# Mutations in an antibody Fv directed at a putative excinuclease subunit

The target was a bacterial putative excinuclease ABC, C subunit: MPRRCATRNDLMKPGYVYIMTNKNNTTLYVGVTSDLERRVKEHKSKKDPKSFTARYNLNKLVYHEAHQMIGDAIAREKQLKAGNRAKKMALIESINPEWQDLIIGDE

Starting Fv, with heavy (HC) and light (LC) chains each numbered sequentially: VH: QVQLVQSGAEVKKPGSSVKVSCKASGGTSIAPLMHWVRQAPGQGLEWIGRINLNSGRTNYNQKFKGRATITADKSTSTAYMELSSLRSEDTAVYYCARIDLLYGGALAYWGQGTLVTVSS VL: QIQLTQSPSSLSASVGDRVTITCSASSSIYAVYWYQQKPGKAPKAWIYYNKMLQSGVPSRFSGSGSGTDYTLTISSLQPEDFATYYCQQTTKYSSTFGGGTKVEIK

The predicted pose of the binder on its target:
Amino acid sequence: MPRRCATRNDLMKPGYVYIMTNKNNTTLYVGVTSDLERRVKEHKSKKDPKSFTARYNLNKLVYHEAHQMIGDAIAREKQLKAGNRAKKMALIESINPEWQDLIIGDE
Amino acid sequence: QVQLVQSGAEVKKPGSSVKVSCKASGGTSIAPLMHWVRQAPGQGLEWIGRINLNSGRTNYNQKFKGRATITADKSTSTAYMELSSLRSEDTAVYYCARIDLLYGGALAYWGQGTLVTVSS
Amino acid sequence: QIQLTQSPSSLSASVGDRVTITCSASSSIYAVYWYQQKPGKAPKAWIYYNKMLQSGVPSRFSGSGSGTDYTLTISSLQPEDFATYYCQQTTKYSSTFGGGTKVEIK
């Protein structure tokens, strides 16, 4: 049996959509990942210094949502990126009205 | 993993106050919001308010403004909801509930509920 | 303060029926959340962000909507779907639940 196309199987793993911002909440970055804790640590440590989040000091995680399938998270991330700032602010404020840095993991 | 354990059932007279506790344990990183929701017998869910467990900041349903007080004790990971000037229509199950930030803003974790009965 | 009106307040349907319940907001919102509650139990989160199923929710459930009008649909009703369903919205100042829709199986 030939090796299966992995497209559907690759899309069945969980995915996360998230929003990073700077200290003053002026710049918003929408991202998607299969591993939220690792990805947020990479942003905060500036693992890629050329990235948008490193260049603009977007070190604060202010929003995230989970999806059962990463394909749905990718589609959602595109939808949020296309939306205006007011829509993103409404989503953030629905769960995090004080724009606190959200902590992920066992801390 | 997240557990919300509430204080036991109470029977109160009209005009008195009740204070329901909710102790949080387990869970991880975050989401400092604790919500309070009630449900009268045979009726729907009614949001009372919420507290940010880190900052102490509260927001209330306008219906309960002046009667509901939500507080927290960070040292014991416990939130409290006090409702004063009780009436018979305040008879309800009172729930604490917590947002699961990994699944957006849904109230994914609920306490077992505290029945408060207000009768003369 | 945003009010949510659910309709119908109750319904009876047969196993296999398609069931649709609605949640209408008094002003435009960005998302609703849906909860399932069985008698004597706390509510369970069911659908988040209008259409995303919580873990363990069967694929016969779906959600849709935008602006002021939102729906939850059960494509083929099963006996275990007997419950009351609530919608919810949240702003930075407050949250509101709809009045609920009781689904009874004939």

All structures and binding outcomes were computed, not measured.

## The heavy-chain loops and the light-chain flank

There was reason to expect that HC S29T, R50L, R57Y and L101N together weakened binding. HC R57 had formed a salt bridge with target E98, and HC L101 had packed against target H64, I95 and L102. The mutant could not be placed reliably, so no single loss could be blamed.

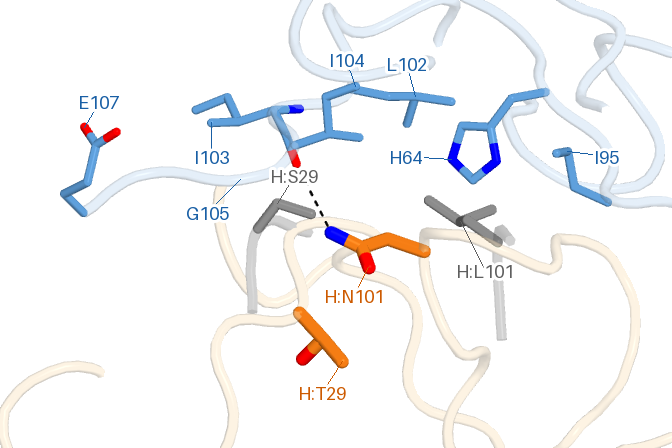
HC L101N and S29T near target H64, I95 and L102–G105, with old side chains gray, new ones orange and target residues blue. These views use one predicted model apiece and draw its polar contacts as dashes; the text counts only contacts that most of the models share.

According to the prediction, the LC T90N/K92N mutant bound far worse than the baseline, still the starting design. LC T90 had rested on target S94, and LC K92 on target E93 and P97. No dependable pose emerged, but removing a positive charge beside glutamate may have contributed.

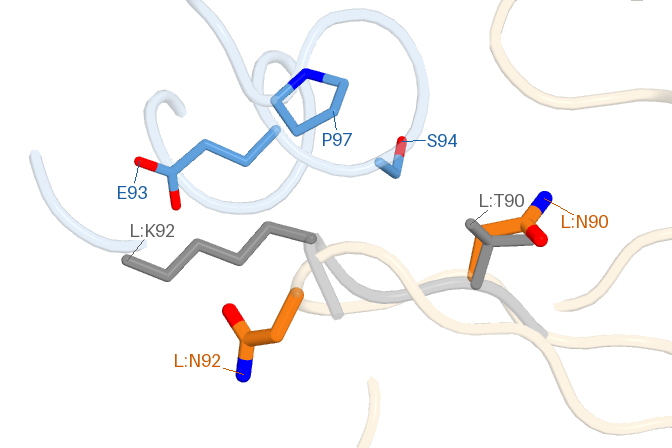
LC K92N and T90N, overlaid on the baseline pose, with target E93, S94 and P97.

With LC L53I and K92I, predicted binding fell sharply. The backbone of LC L53 had hydrogen-bonded to target Q68, which isoleucine could in principle also do. Suspicion thus fell again on the lost lysine, although the mutant's placement was uncertain.

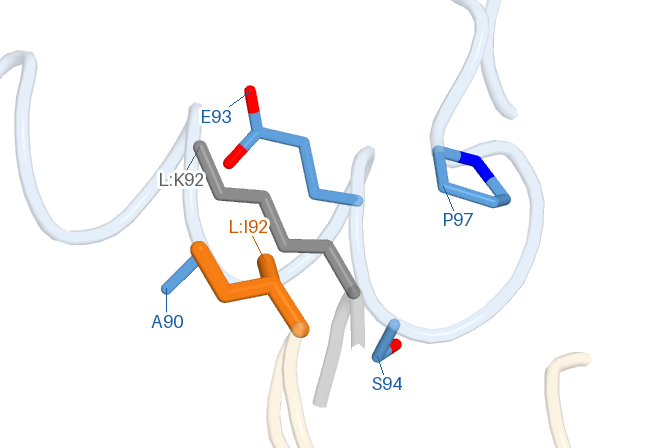
LC K92I with target A90, E93, S94 and P97.

LC M52V with T91N appeared to leave modelled binding about the same. The shorter valine nearly lost contact with target H67, and the asparagine only grazed target E93 and S94. Neither position seemed critical, and the mutations were not kept.

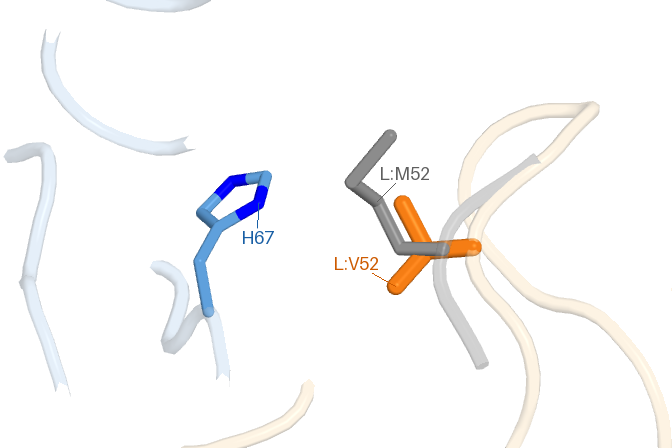
LC M52V beside target H67.

HC S55D with Y103R had little effect on predicted binding and was set aside. The hydrogen bond from HC position 55 moved from target E98 to Q100, while the arginine gave up tyrosine's packing on target A66. The HC R57 salt bridge also disappeared, suggesting it was dispensable in this setting.

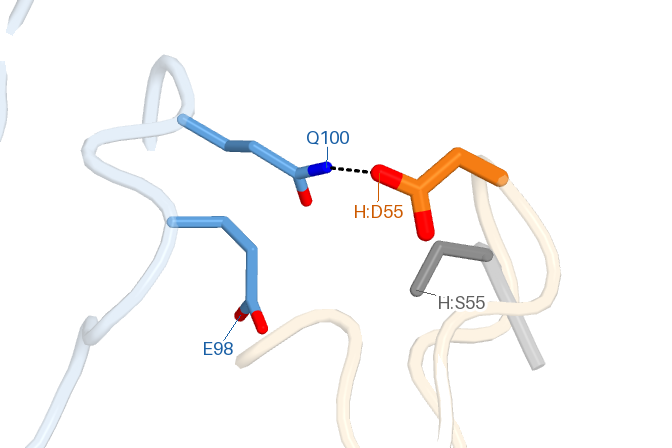
HC S55D with target E98 and Q100.

HC Y103R with LC Y30D, M52R and T91I was expected to make binding much weaker. The tyrosines had covered target A66, K87 and A90, and the methionine target H67. Charged replacements may have suited these packing sites poorly, but no trustworthy pose was available to check.

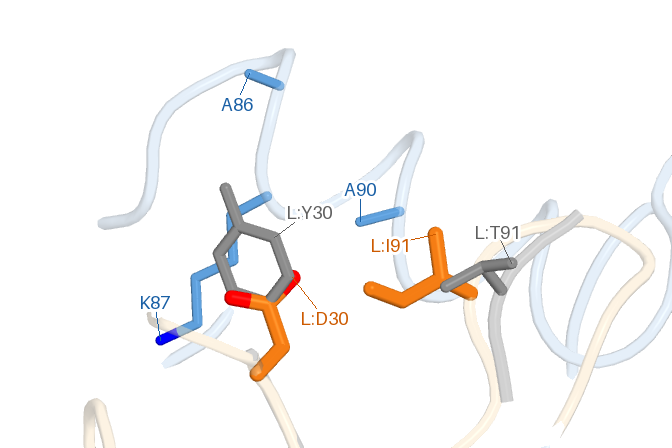
LC Y30D and T91I, overlaid on the baseline pose, with target A86, K87 and A90.

By the prediction, the mutant combining HC T28H, S29Q and L101S with LC Y30L bound much like the baseline, which was retained. HC S101 hydrogen-bonded to target H64 without leucine's packing, and HC H28 largely withdrew from target G105 and D106. Possibly in compensation, HC Q29 settled against target I104 and LC L30 against target L91.

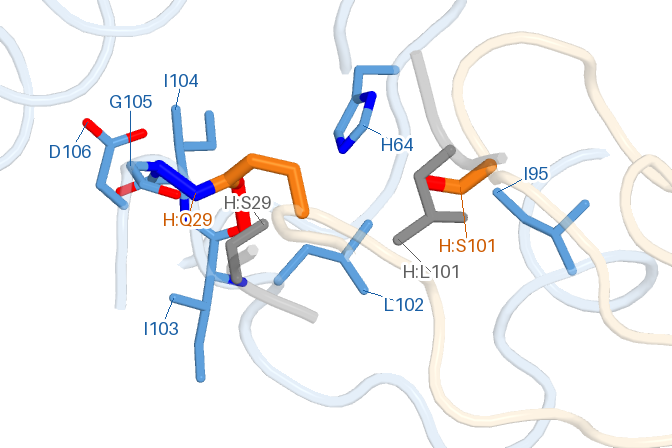
HC L101S and S29Q with target H64, I95 and L102–D106.

For LC L53Y with K92L, computed binding worsened. The model left the fate of their contacts with target Q68, E93 and P97 unresolved. Leucine, like asparagine and isoleucine, removed the charge at LC position 92, though none was tested alone.

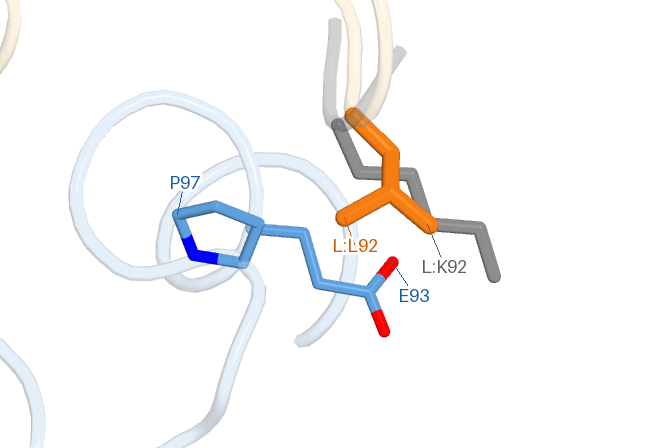
LC K92L, overlaid on the baseline pose, with target E93 and P97.

## CDR-H2, CDR-H3 and the target's C-terminal loop

HC N54D appeared to improve predicted binding and entered the baseline. Asparagine had only brushed target Q100, whereas aspartate hydrogen-bonded to it, plausibly because a carboxylate is a strong acceptor for a glutamine amide. The gain came despite the loss of HC L101's backbone bond to target H64 and LC K92's packing on target P97.

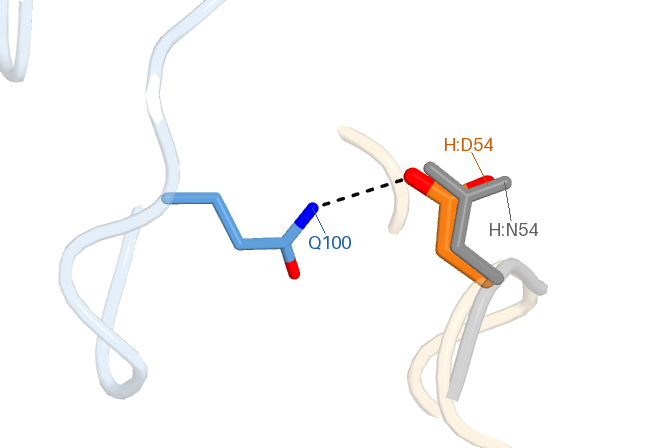
HC N54D beside target Q100.

HC N52L, D54Y and S55N with LC Y30F weakened predicted binding. HC Y54 lost the bond to target Q100, and HC L52 offered only packing where asparagine had hydrogen-bonded to target E98 and Q100. These polar losses were the likelier cause, since HC N55 and LC F30 preserved most earlier contacts.

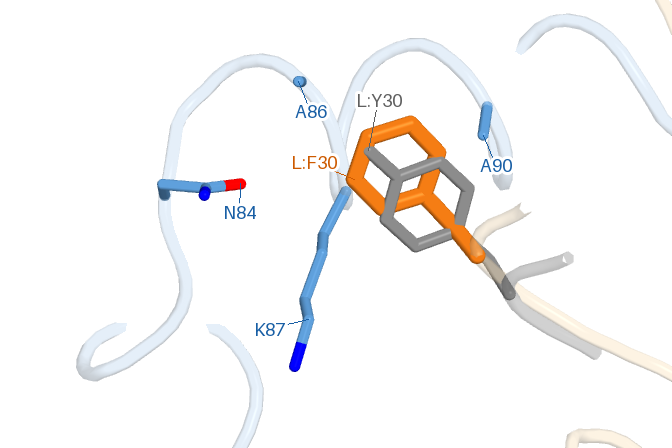
LC Y30F with target N84, A86, K87 and A90.

There was reason to expect that HC S55K with L102N strengthened binding, and both were carried forward. The lysine traded serine's hydrogen bond for packing on target E98 and Q100, perhaps helped by the glutamate's opposite charge. The asparagine kept the backbone pairing with target A66 and exchanged packing on target Y16 and H64 for a hydrogen bond to that histidine.

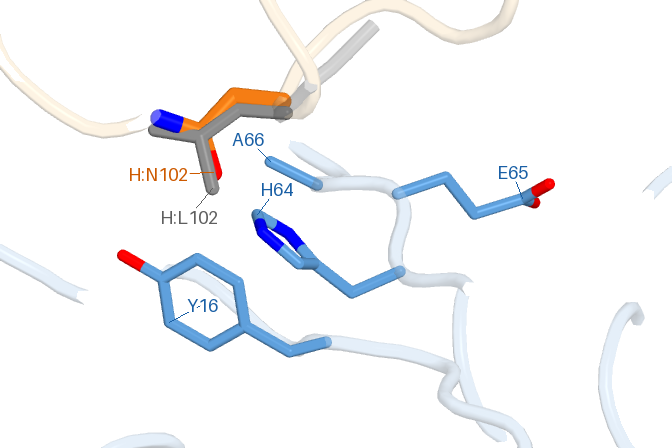
HC L102N with target Y16 and H64–A66.

According to the prediction, the mutant bearing HC A31N, D100S and L101N with LC A31I bound better than the baseline, which it replaced. HC S100 and Y109 gained hydrogen bonds to target E107, whose approach the aspartate may have discouraged. HC N101 gave up some packing but bonded to the backbone of target I103 and, through its own backbone, to target H64 and E107. LC I31 reached target L91 and S94, where alanine had made no lasting contact, while HC N31 remained peripheral. HC L101N had earlier been part of an unfavorable combination, so its own contribution was unclear.

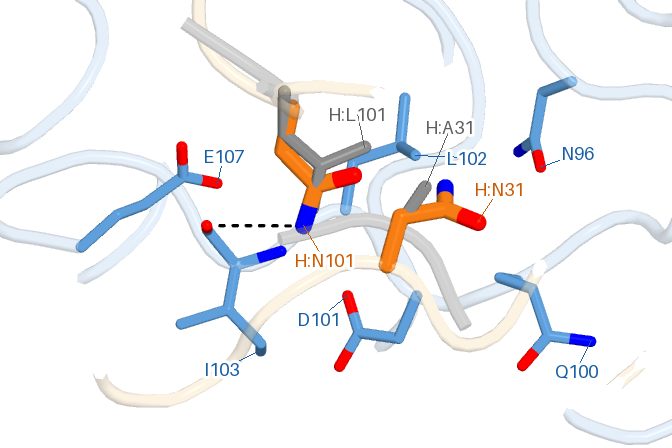
HC L101N and A31N with target Q100–I103 and E107, the previous binder overlaid on the new pose.

When it came to HC N52T, predicted binding declined. Threonine packed against target E98, which asparagine by then only skimmed, so local contacts did not explain the result. Farther away, LC T90 left target S94 and LC Y49 engaged target Y63.

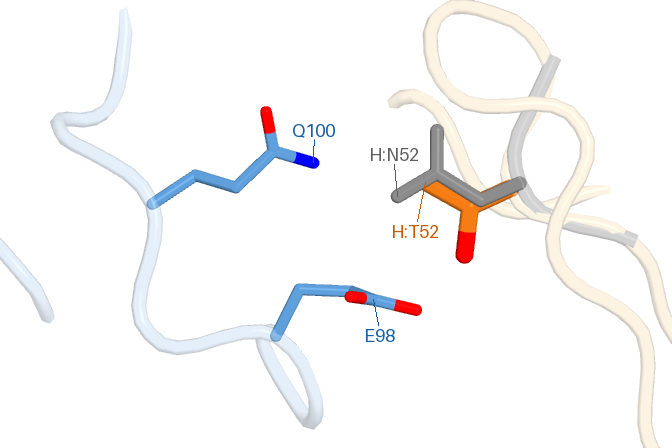
HC N52T with target E98 and Q100, the baseline overlaid on the mutant pose.

## CDR-H1, CDR-L2 and neighboring loops

HC G27Y, L33Q and Y109D with LC Y49F appeared to impair modelled binding severely. Phenylalanine, lacking the hydroxyl, lost the hydrogen bonds to target H64. The pose shifted, and target E107 lost its bonds to HC positions 100, 101 and 109, possibly repelled by the new aspartate. New contacts from HC Q33 and R50 did not compensate.

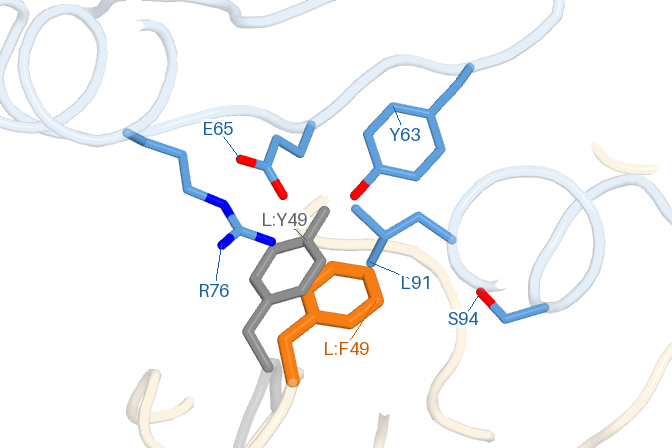
LC Y49F with target Y63, E65 and L91, the baseline overlaid on the mutant pose.

HC P32T and L33K with LC Y30V and Y49K greatly weakened predicted binding. The original HC pair had packed on target P97, E98 and Q100, LC Y30 on the target helix, and LC Y49 on target H64–A66. Losing so much nonpolar and aromatic surface was a plausible cause, although no reliable complex was obtained.

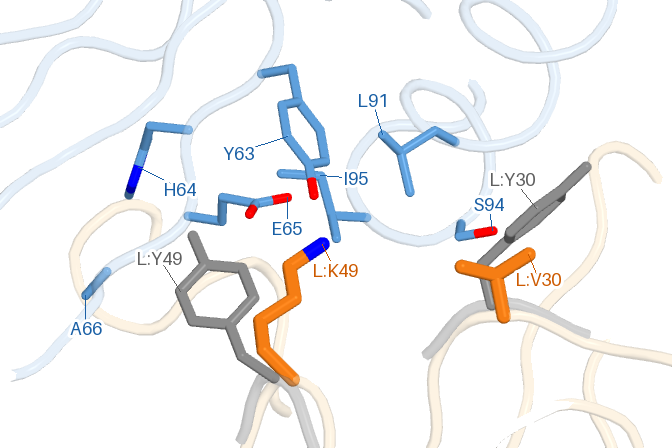
LC Y49K and Y30V, overlaid on the baseline pose, with target Y63–A66 and L91.

HC R50L, S100H and N101F with LC K92Y were expected to make binding far weaker. HC F101 restored leucine-like packing on target H64, I95 and L102, but neither it nor HC H100 kept the hydrogen bonds to target E107. HC L50 lost target P97, which LC Y92 now touched. Added bulk seemed a poor substitute for the polar network.

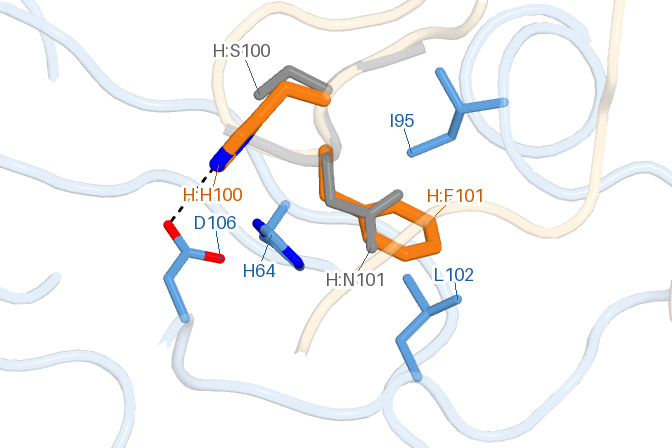
HC N101F and S100H with target H64, I95, L102 and D106, the baseline overlaid on the mutant pose.

In the prediction, the mutant with HC T28I and L33Y plus LC K51Y and M52V bound worse than the baseline. HC Y33 and LC Y51 added hydrogen bonds to target E98 and Q79, respectively. However, HC I28 lost threonine's bond to the target D106 backbone, and LC V52 moved from target A66 and Q68 to H67, changes that may have outweighed the additions.

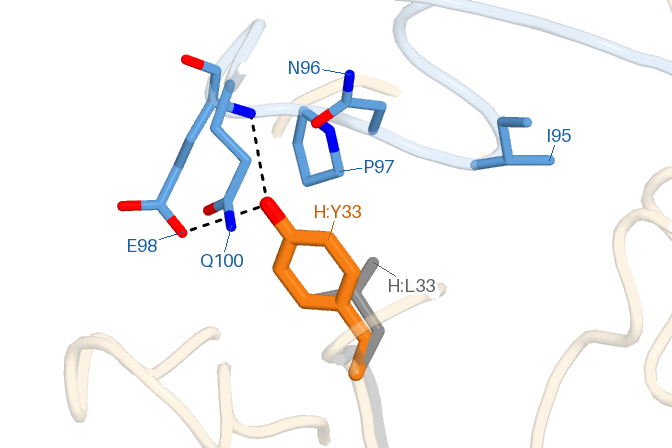
HC L33Y with target I95–E98 and Q100, the baseline overlaid on the mutant pose.

With HC P32L, R57Y and N102G plus LC Y33N, computed binding dropped. The mutations removed, respectively, packing on target Q100, the salt bridge to target E98, and hydrogen bonds to the backbones of target G105 and S94. The glycine's backbone pairing with target A66 apparently did not make up the difference.

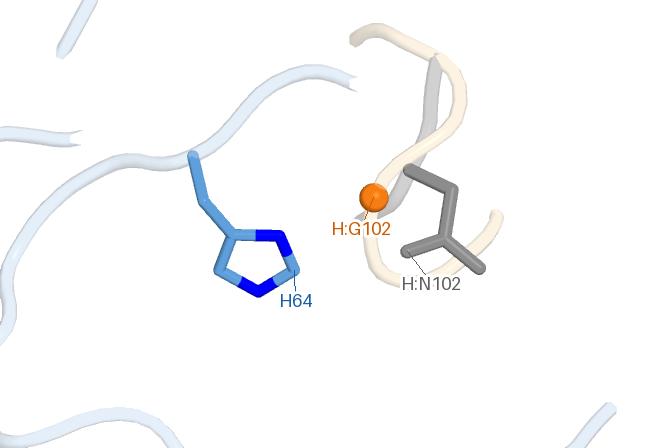
HC N102G near target H64, the baseline overlaid on the mutant pose.

## The whole interface

The best design carried HC A31N, N54D, S55K, D100S, L101N and L102N with LC A31I, and was predicted to bind far better than the start. Its sequence was: VH: QVQLVQSGAEVKKPGSSVKVSCKASGGTSINPLMHWVRQAPGQGLEWIGRINLDKGRTNYNQKFKGRATITADKSTSTAYMELSSLRSEDTAVYYCARISNNYGGALAYWGQGTLVTVSS VL: QIQLTQSPSSLSASVGDRVTITCSASSSIYIVYWYQQKPGKAPKAWIYYNKMLQSGVPSRFSGSGSGTDYTLTISSLQPEDFATYYCQQTTKYSSTFGGGTKVEIK

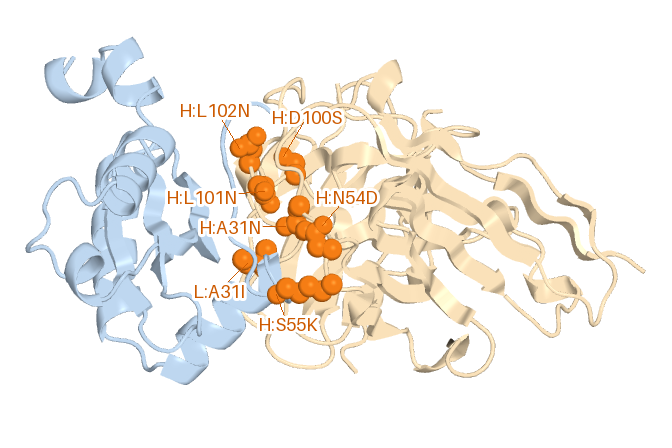
The final complex, with the target pale blue, the binder pale orange and mutated side chains as orange spheres.

The predictions favored small, neutral, polar side chains at HC positions 100–102, which, with HC T28 and Y109, hydrogen-bonded along the target's C-terminal loop. Around target P97–Q100, they favored packing from HC P32 and L33 and arginines at HC positions 50 and 57. Aspartate at HC position 54 was the only individually isolated gain, although its bond to target Q100 did not persist in the final model.

On the light chain, the preferred pattern was hydrophobic packing from Y30 and I31 on the target helix, a hydrogen-bonding Y49 against the target strand, and T90 and K92 beside target S94 and E93. The predictions argued against HC N52T and, on evidence from combined mutations only, against acidic residues facing target E107, bulky rings at HC positions 100 and 101, and replacement of LC Y49 or K92.